The starting design is a 63-residue minibinder directed at the late embryogenesis abundant protein LEA-2 subgroup domain-containing protein of Moniliophthora roreri, or possibly one domain of it.

Target sequence: MFFRFSPVLFGLFAVNVLASPAPVEERQALDLTGLVQRVDIFVTQKSNDQNLVDVQVTATNPTSEELSLESISTTAVRKNTETVVYFELTHDFVPPLVVPALGEQQSEKIVDVLLTRGILGTVELVELGTLDLKNTSVVVSVGGESVAVNVPDQGNVGAV

Starting design: QEEEERAMRRFLRLVARYRREGGRPYRRQGRGNNNVTIYFEDLLSEDELERRIEERLRRLRAQ

Co-folded model of the target and the binder:
């Protein structure tokens, strides 16, 4: 038998649909400032031959809810300058990177990331021990709902 | 040029130190969240690496 004589449900569906979409302001309240706590860079023979490194990021979740990080896009630059790019990173986490509430989680190794400055970039990063992250966007899932979030630029590790 | 040569020689010194110290990664203590740690993995011997870097420098100078 099929569902046929429940016109009240149509009324309720119509009202719920009109009222159901969450305001954009609720998504803007998700504050992921400081999301990337650490960047680990793995220099291999590919780095010497092809300027490629492997990278792991450690994500920090400042919220009281578990975060599933689905993707990240960011630009790593020399501290206090926007024109010296070390690398650009775009990665889809499959499966998503689960970051515990009020905790942190290191990512899988993201392979074959181009160091724009090659060996010079490696030397500078060792000497400075920090970088800035610019133009960072992520897709995260909280409570089963995926949202795109722009993360405020992250300056060098607390030493501006 | 000269800056690139200095960077490549500095790189060789970083690899040598990394190996002398038993593979201790390069990490500076700092405040904040963007600490960078550098690991060296699966590199050629220092002699072979130096040879390849010097060969690369010669090619750059020939341009």
């Amino acid at each position: 038998m099929f569902f046929r004589f429940s016109p009240v449900l149509f009324g309720l569906f119509a009202v719920n649909v009109l009222a159901s979409p969450a305001p954009v302001e609720e998504r803007q309240a998700l504050d992921l400032t400081g999301l990337v706590q650490r960047v680990d860079i793995f220099v291999t023979q590919k780095s010497n031959d092809q300027n490629l490194v492997d990278v792991q990021v450690t994500a920090t979740n400042p919220t009281s809810e578990e975060l599933s990080l689905e993707s990240i896009s960011t630009t790593a630059v020399r501290k206090n300058t926007e024109t010296v790019v070390y690398f650009e990173l775009t990665h889809d986490f499959v499966p998503p990177l689960v970051v515990p509430a009020l905790g942190e989680q290191q990512s899988e190794k993201i392979v074959d990331v181009l160091l724009t400055r090659g060996i010079l970039g490696t030397v500078e990063l060792v000497e400075l021990g920090t970088l800035d992250l610019k133009n960072t966007s992520v897709v995260v899932s909280v409570g089963g709902e995926s949202v795109a979030v722009n993360v405020p630029d992250q300056g060098n590790v607390g030493a501006v | 040029q000269e800056e690139e040569e200095r960077a490549m020689r500095r790189f060789l010194r970083l690899v040598a130190r990394y190996r002398r110290e038993g593979g201790r990664p390069y990490r500076r203590q700092g405040r904040g969240n963007n600490n960078v740690t550098i690991y060296f993995e699966d590199l050629l011997s220092e002699d072979e690496l130096e040879r390849r870097i010097e060969e690369r420098l010669r090619r750059l100078r020939a341009q």

All structures and effects described here come from computation, and none has been measured in an experiment.

The binder's strand, N35 to E41, pairs with the target's strand from V39 to V43 through backbone hydrogen bonds. Its first helix lays A7, F11 and L14 against the target's helical stretch from I119 to V126, while its second reaches target N48 and D49. Salt bridges join binder R10 to target E127, E41 to target K109, and R52 to target D49. Each variant is made from and compared with the current lead, initially this design. Replacements always refer to the binder.

## Variant 1: positions 27, 31 and 36

With R27Y, R31L and V36P, the design underperforms in silico. Loop positions 27 and 31 make no lasting target contact before or after. In the strand, V36 touches target I41 and G129 to L131 and forms a backbone hydrogen bond with G129. Proline loses both that bond and I41. Its lack of an amide hydrogen makes it a poor partner in strand pairing, a plausible cause here.

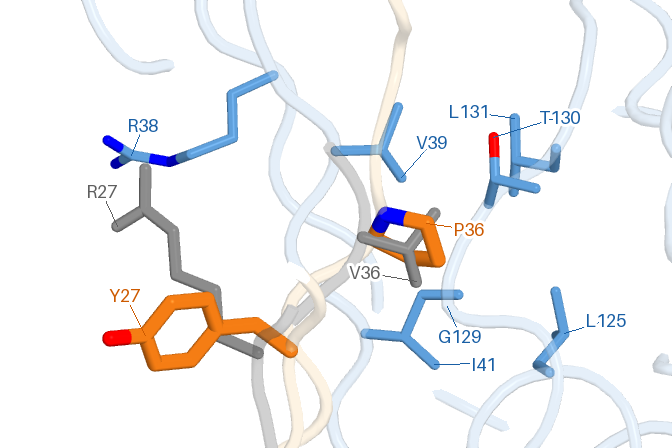
V36P and R27Y with target residues including I41 and G129; old side chains are gray, new ones orange and target residues blue. Throughout, dashed lines are the polar contacts of just the one model drawn; some don't hold up in repeat predictions, and the text doesn't count them.

## Variant 2: positions 35, 37 and 40

The predicted effect of N35S, T37I and F40S is strongly negative, and the binder can no longer be placed reliably. All three lie in the strand, where N35 and T37 pair with the target backbone and F40 rests against target V43. Trading a large hydrophobic ring for serine could be costly, though it is not tested separately.

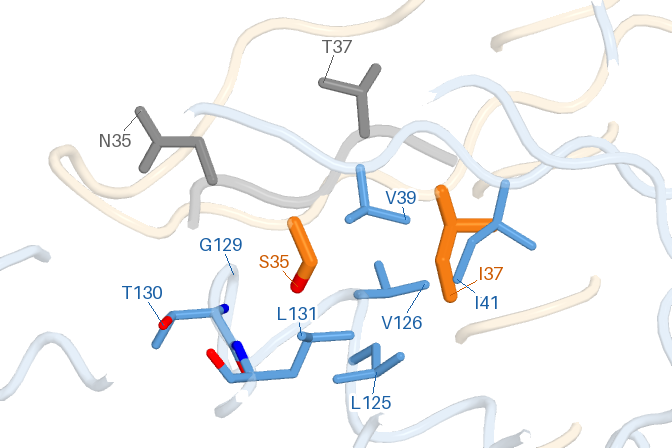
N35S and T37I with target V39, I41 and L131.

## Variant 3: positions 33, 37 and 41

Combining N33L, T37S and E41F underperforms badly in silico, leaving the binding mode uncertain. Loop residue N33 has no stable contact to lose. In the strand, serine is generally less suited to a sheet than threonine, and phenylalanine cannot reproduce the salt bridge from E41 to target K109. Either might contribute.

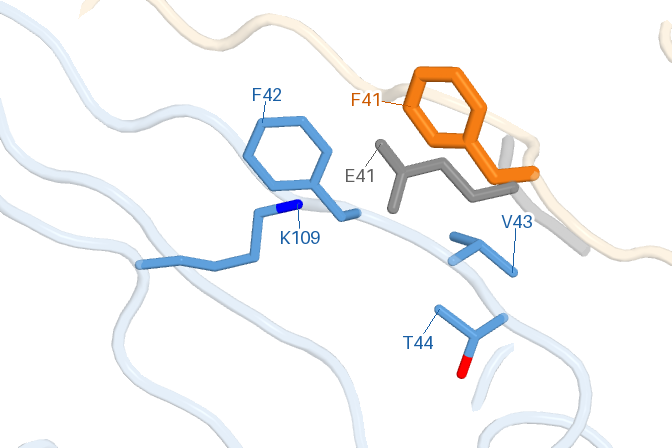
E41F with target F42, V43, T44 and K109.

## Variant 4: positions 35, 36 and 39

For N35Q, V36Y and Y39R, all in the strand, the predicted effect is negative. Q35 extends the backbone pairing to target Q37. Y36 reaches further than valine, to target L125 and V157 among others, but gives up I41 and the backbone-to-backbone bond with G129. R39 preserves the pairing while losing contact with target D40. A wider spread of contacts need not make a better interface.

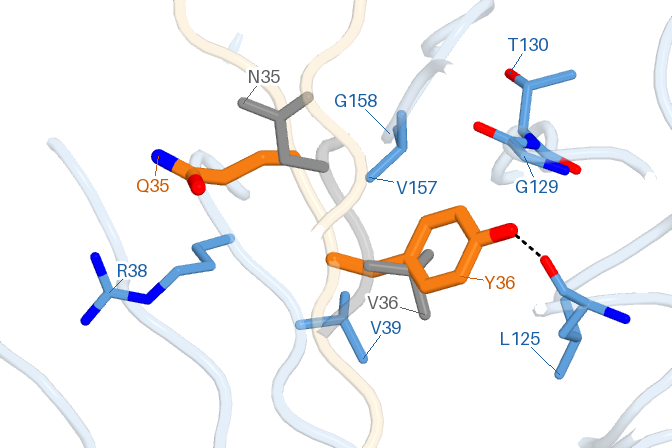
V36Y and N35Q with target R38, V39, L125 and G129.

## Variant 5: position 34

N34P outperforms the current lead in silico and is carried forward. Just ahead of the binder's strand, N34 only grazes the target. Proline nestles against target V36, R38, V39, L131 and L133, and its backbone hydrogen-bonds to T130. Binder N33 and R28 also gain bonds to the backbone of target G155 and E127, respectively, although binder L43 and L44 lose their contacts. The nonpolar ring probably suits this largely hydrophobic patch and may stiffen the loop as well.

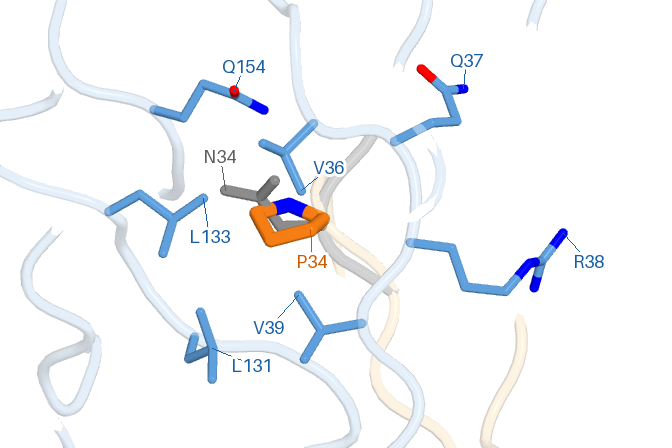
N34P with target V36, V39, L131 and L133.

## Variant 6: positions 39, 42 and 56

Y39N, D42S and R56I together have a large negative predicted effect, with no dependable placement on the target. In the current lead, loop residue D42 and helix residue R56 make only glancing contacts, whereas Y39 lies against target D40 and F42. Losing its aromatic surface to a small polar side chain is a reasonable suspect.

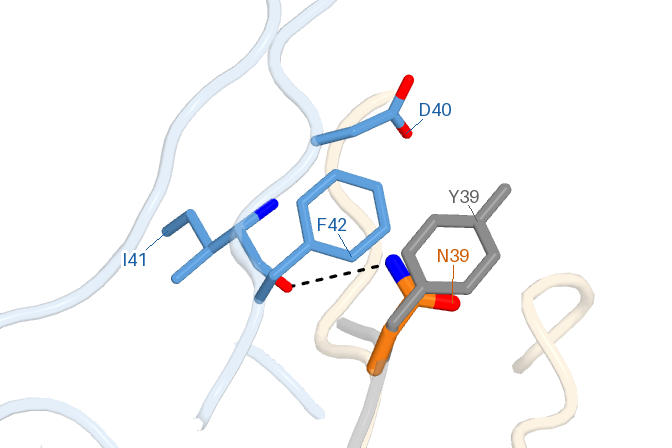
Y39N with target D40, I41 and F42.

## Variant 7: positions 4, 26 and 36

A variant bearing E4Q, Y26R and V36A underperforms by a wide margin in silico, and its position on the target is unresolved. E4, in the first helix, has no persistent contact. Arginine puts a charge where the loop's Y26 meets hydrophobic target V126, and alanine offers less surface to target L131 than valine does. Both may matter.

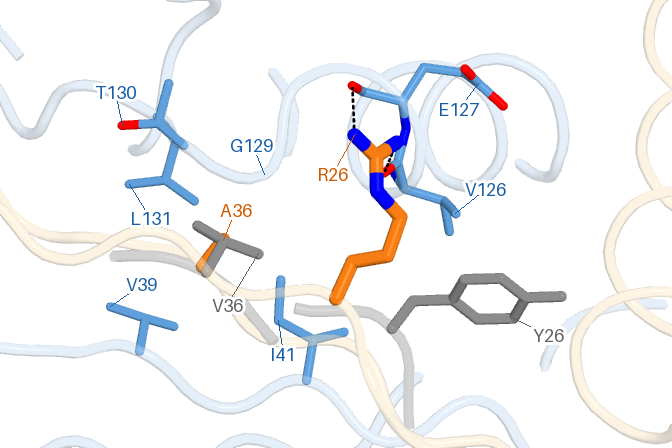
V36A and Y26R with target V126, G129 and L131.

## Variant 8: positions 29, 44 and 45

The loop replacements Q29A, L44A and S45P have a positive predicted effect, and all three enter the current lead. None of the old residues holds a steady target contact, nor do A29 and P45. A44, however, restores the backbone hydrogen bond to target Q45 lost in variant 5. Binder L43 now touches target T44 and Q45, and R52 also meets Q45. The loop after the strand may sit better, but no single replacement can be credited.

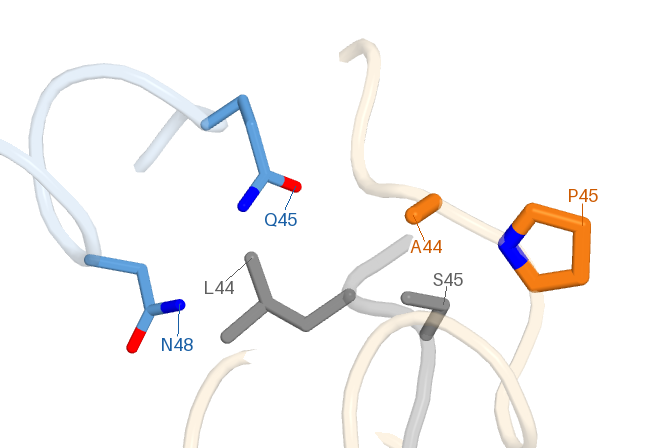
L44A and S45P with target Q45 and N48.

## Variant 9: positions 1, 39 and 57

Introducing Q1N, Y39F and L57I yields a design that outperforms in silico and becomes the current lead. Position 1 and second-helix position 57 stay clear of the target. F39 retains tyrosine's contacts with target D40 and F42 and its strand pairing, so the hydroxyl appears dispensable. Elsewhere, binder F11 gains target N48, L43 loses target Q45, and E3 no longer sits close to the like-charged target E124. These shifts do not reveal which replacement helps.

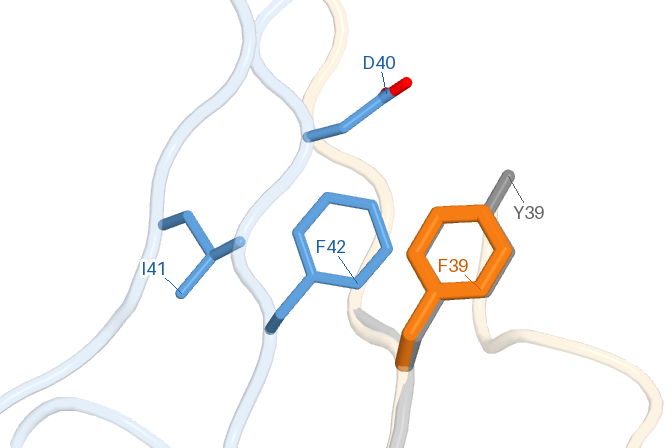
Y39F with target D40, I41 and F42.

## Variant 10: position 11

On its own, F11M has a strongly negative predicted effect. From the first helix, F11 spans target V43, N48, I119 and T122. Methionine holds only I119 and T122, and binder R28 and N35 also lose some contact. Hydrophobicity alone seems insufficient: a broad, rigid ring apparently bridges the target's strand and helix better than a flexible chain.

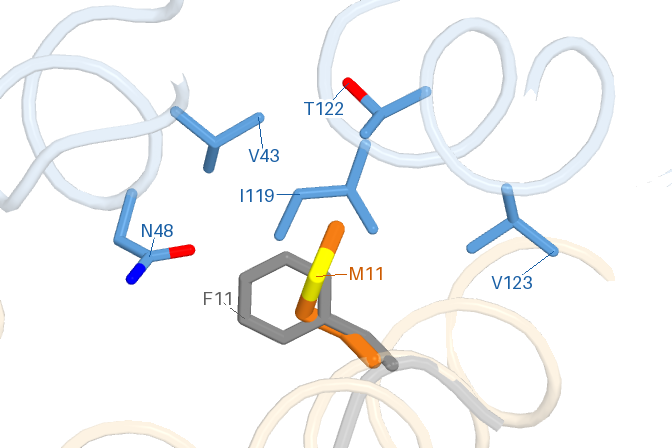
F11M with target V43, N48, I119 and T122.

## Variant 11: positions 34, 36 and 41

P34D, V36F and E41W underperform severely in silico, and no convincing complex emerges. Aspartate brings a charge to the hydrophobic patch occupied by P34, phenylalanine adds bulk near target G129, and tryptophan removes the charge that pairs with target K109. Their individual costs cannot be separated.

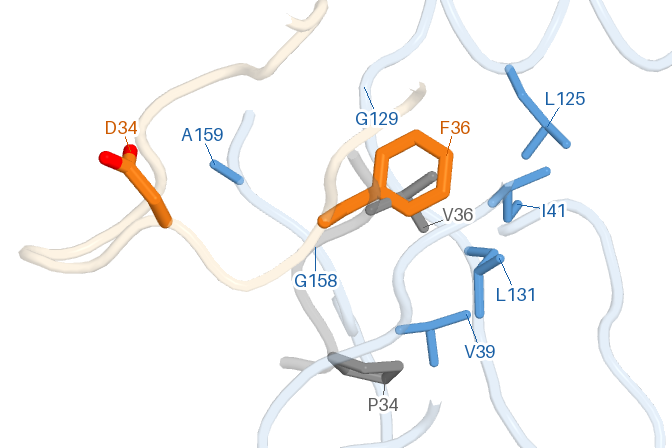
V36F and P34D with target V39, I41, G129 and L131.

## Variant 12: position 36

The predicted effect of V36L is negative. Leucine keeps the contacts with target G129 to L131 and adds V39 and I41, but the backbone bond to G129 disappears. Binder P34 also loses touch with target V36, and F11 with target N48. Valine's compact shape, branched next to the backbone, probably holds this strand in place better than a longer side chain.

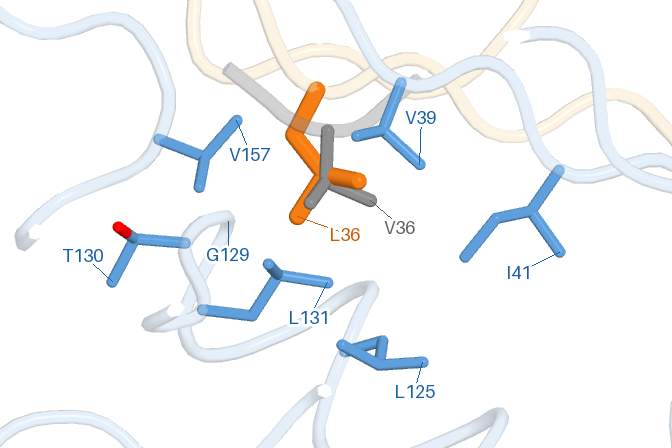
V36L with target V39, I41, G129 and L131.

## Variant 13: positions 26, 36 and 41

With Y26W, V36N and E41D, the design markedly underperforms in silico and finds no trustworthy position. Tryptophan enlarges the ring next to target V126, asparagine puts a polar group beside target L131, and aspartate keeps the charge but has less reach toward target K109. Any of these could be responsible.

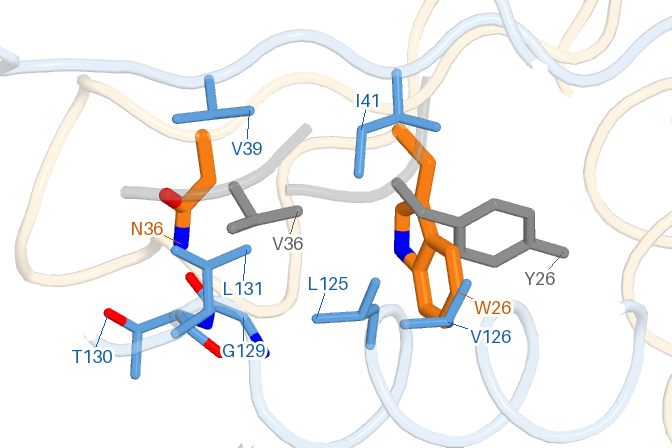
V36N and Y26W, laid onto the earlier design's pose, with target V126, G129 and L131.

## Variant 14: positions 32, 37 and 52

G32K, T37W and R52Y give a sharply negative predicted effect. Loop residue G32 only brushes target T130, and lysine makes no lasting contact. W37 keeps the strand pairing and adds target R38, while Y52 hydrogen-bonds to target D49, which arginine scarcely reaches in the current lead. These local gains do not explain the outcome. The first helix may be the problem, as binder E3, M8 and F11 lose target L120, I119 and T122, respectively.

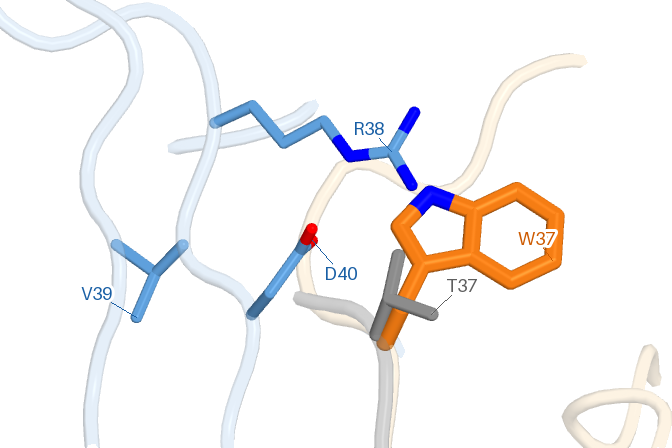
T37W with target R38, V39 and D40.

## Variant 15: position 40

F40A alone underperforms heavily in silico, and the complex is no longer modelled with confidence. The ring of F40 covers target V43, which a methyl group could hardly do. It may also support the binder's own fold. The result suggests that F40S contributes to the decline in variant 2.

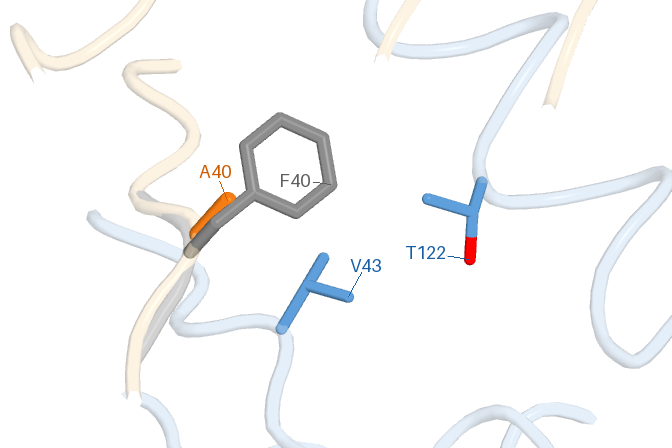
F40A with target V43 and T122.

## Variant 16: positions 14, 41 and 56

Together, L14I, E41M and R56Q have a negative predicted effect. In the first helix, I14 touches target V123 and V126 just as leucine does. M41 retains target F42 and the backbone bond to V43 but forfeits the K109 salt bridge. Q56 loses arginine's hydrogen bond to the backbone of target N48, and binder E3 again approaches target E124. Less favorable polar interactions are a likely explanation.

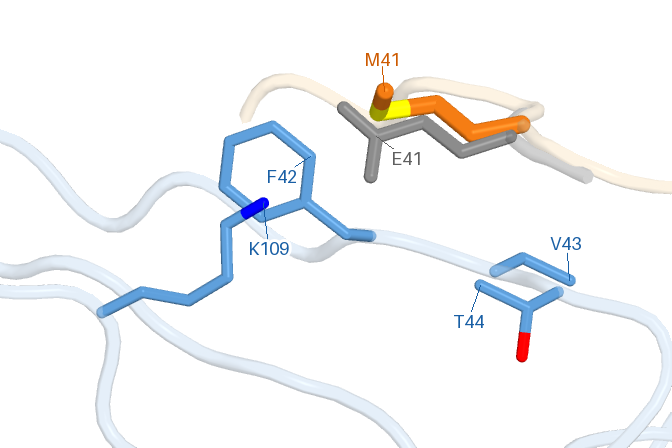
E41M with target F42, V43, T44 and K109.

## Variant 17: positions 36, 41 and 52

The combination of V36Y, E41S and R52L greatly underperforms in silico. Of valine's partners, Y36 keeps only target G129, without the backbone bond. S41 touches target T44 but loses F42 and K109, and position 52 remains peripheral. Binder P34 also parts from target R38, V39 and T130, suggesting a loosening at both ends of the strand.

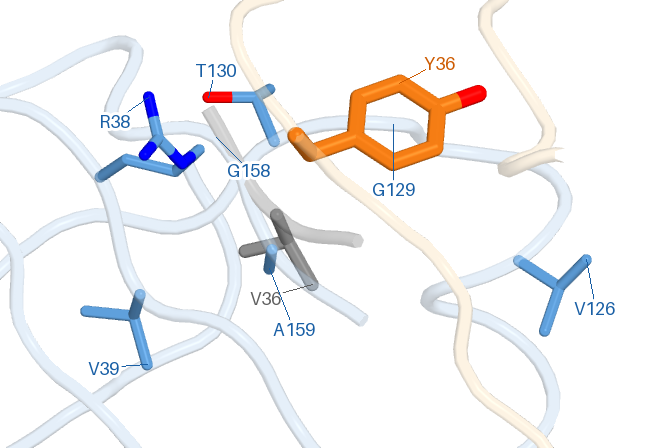
V36Y with target V39, G129 and T130.

## Variant 18: position 36

For V36S, the predicted effect is large and negative. Serine loses valine's hold on target G129 to L131 and merely skims V39, D40, A159 and V160. Binder R28 also lets go of target E127. Since small and polar fares even worse than leucine, this position seems to need nonpolar surface as well as the proper shape.

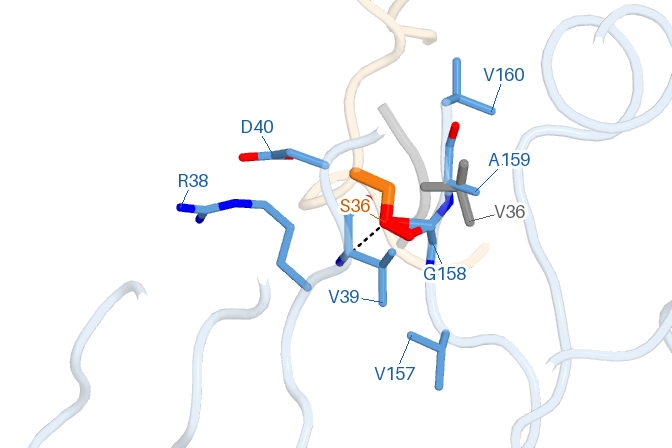
V36S with target V39, D40, A159 and V160.

## Variant 19: positions 7, 34 and 35

A7P, P34L and N35H underperform by a large margin in silico. L34 preserves most of proline's contacts except target R38, and H35 keeps the strand pairing but loses a bond to target G129. P7 hardly reaches target L120, against which alanine rests, and contacts shift along the first helix. Proline may distort that helix, though its effect is not isolated.

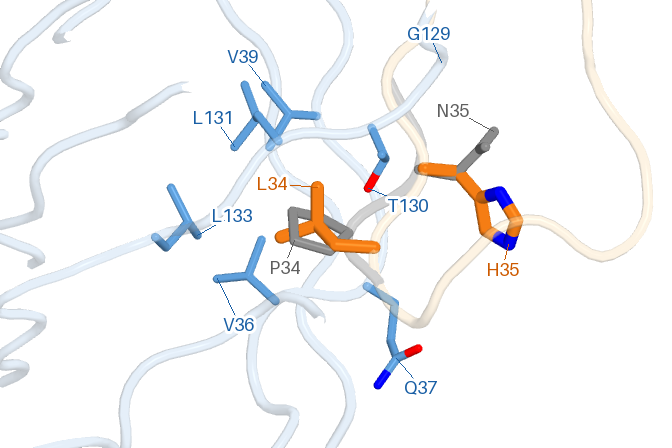
P34L and N35H with target V36, V39, G129 and L131.

## The resulting design

The best design overall is variant 9, carrying Q1N, Q29A, N34P, Y39F, L44A, S45P and L57I. It far outperforms the starting design in silico, and its interface is predicted with confidence.

Final design: NEEEERAMRRFLRLVARYRREGGRPYRRAGRGNPNVTIFFEDLAPEDELERRIEERIRRLRAQ

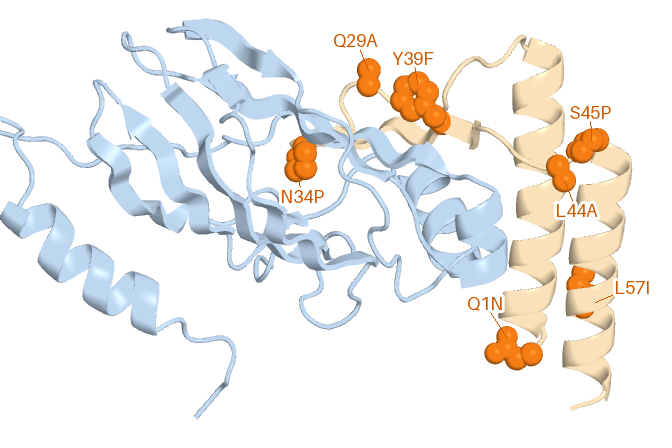
The final complex, with the target pale blue, the binder pale orange and side chains that differ from the start as orange spheres.

## What this target wants

The predictions favor a binder strand paired with target Q37 to V43, flanked by a helix that covers target I119 to V126 with nonpolar side chains such as A7, M8, F11 and L14. The clearest preferences come from single replacements in the binder: proline at 34 for the patch around target V39, L131 and L133; compact, hydrophobic valine at 36 beside target G129 to L131; and phenylalanine at both 11 and 40 against target V43.

With less certainty, because they change only in combinations, the predictions also favor an aromatic ring at 39 against target F42, glutamate at 41 for target K109, tyrosine at 26, asparagine at 35, threonine at 37 and arginine at 56. A44 and P45 accompany closer contact with target T44 and Q45.

They disfavor lengthening the side chain at 36 or making it polar, removing the rings at 11 and 40, and probably placing proline within the strand or first helix. Added contacts appear to be of little use when they come at the expense of backbone bonding to the target or the seating of that helix.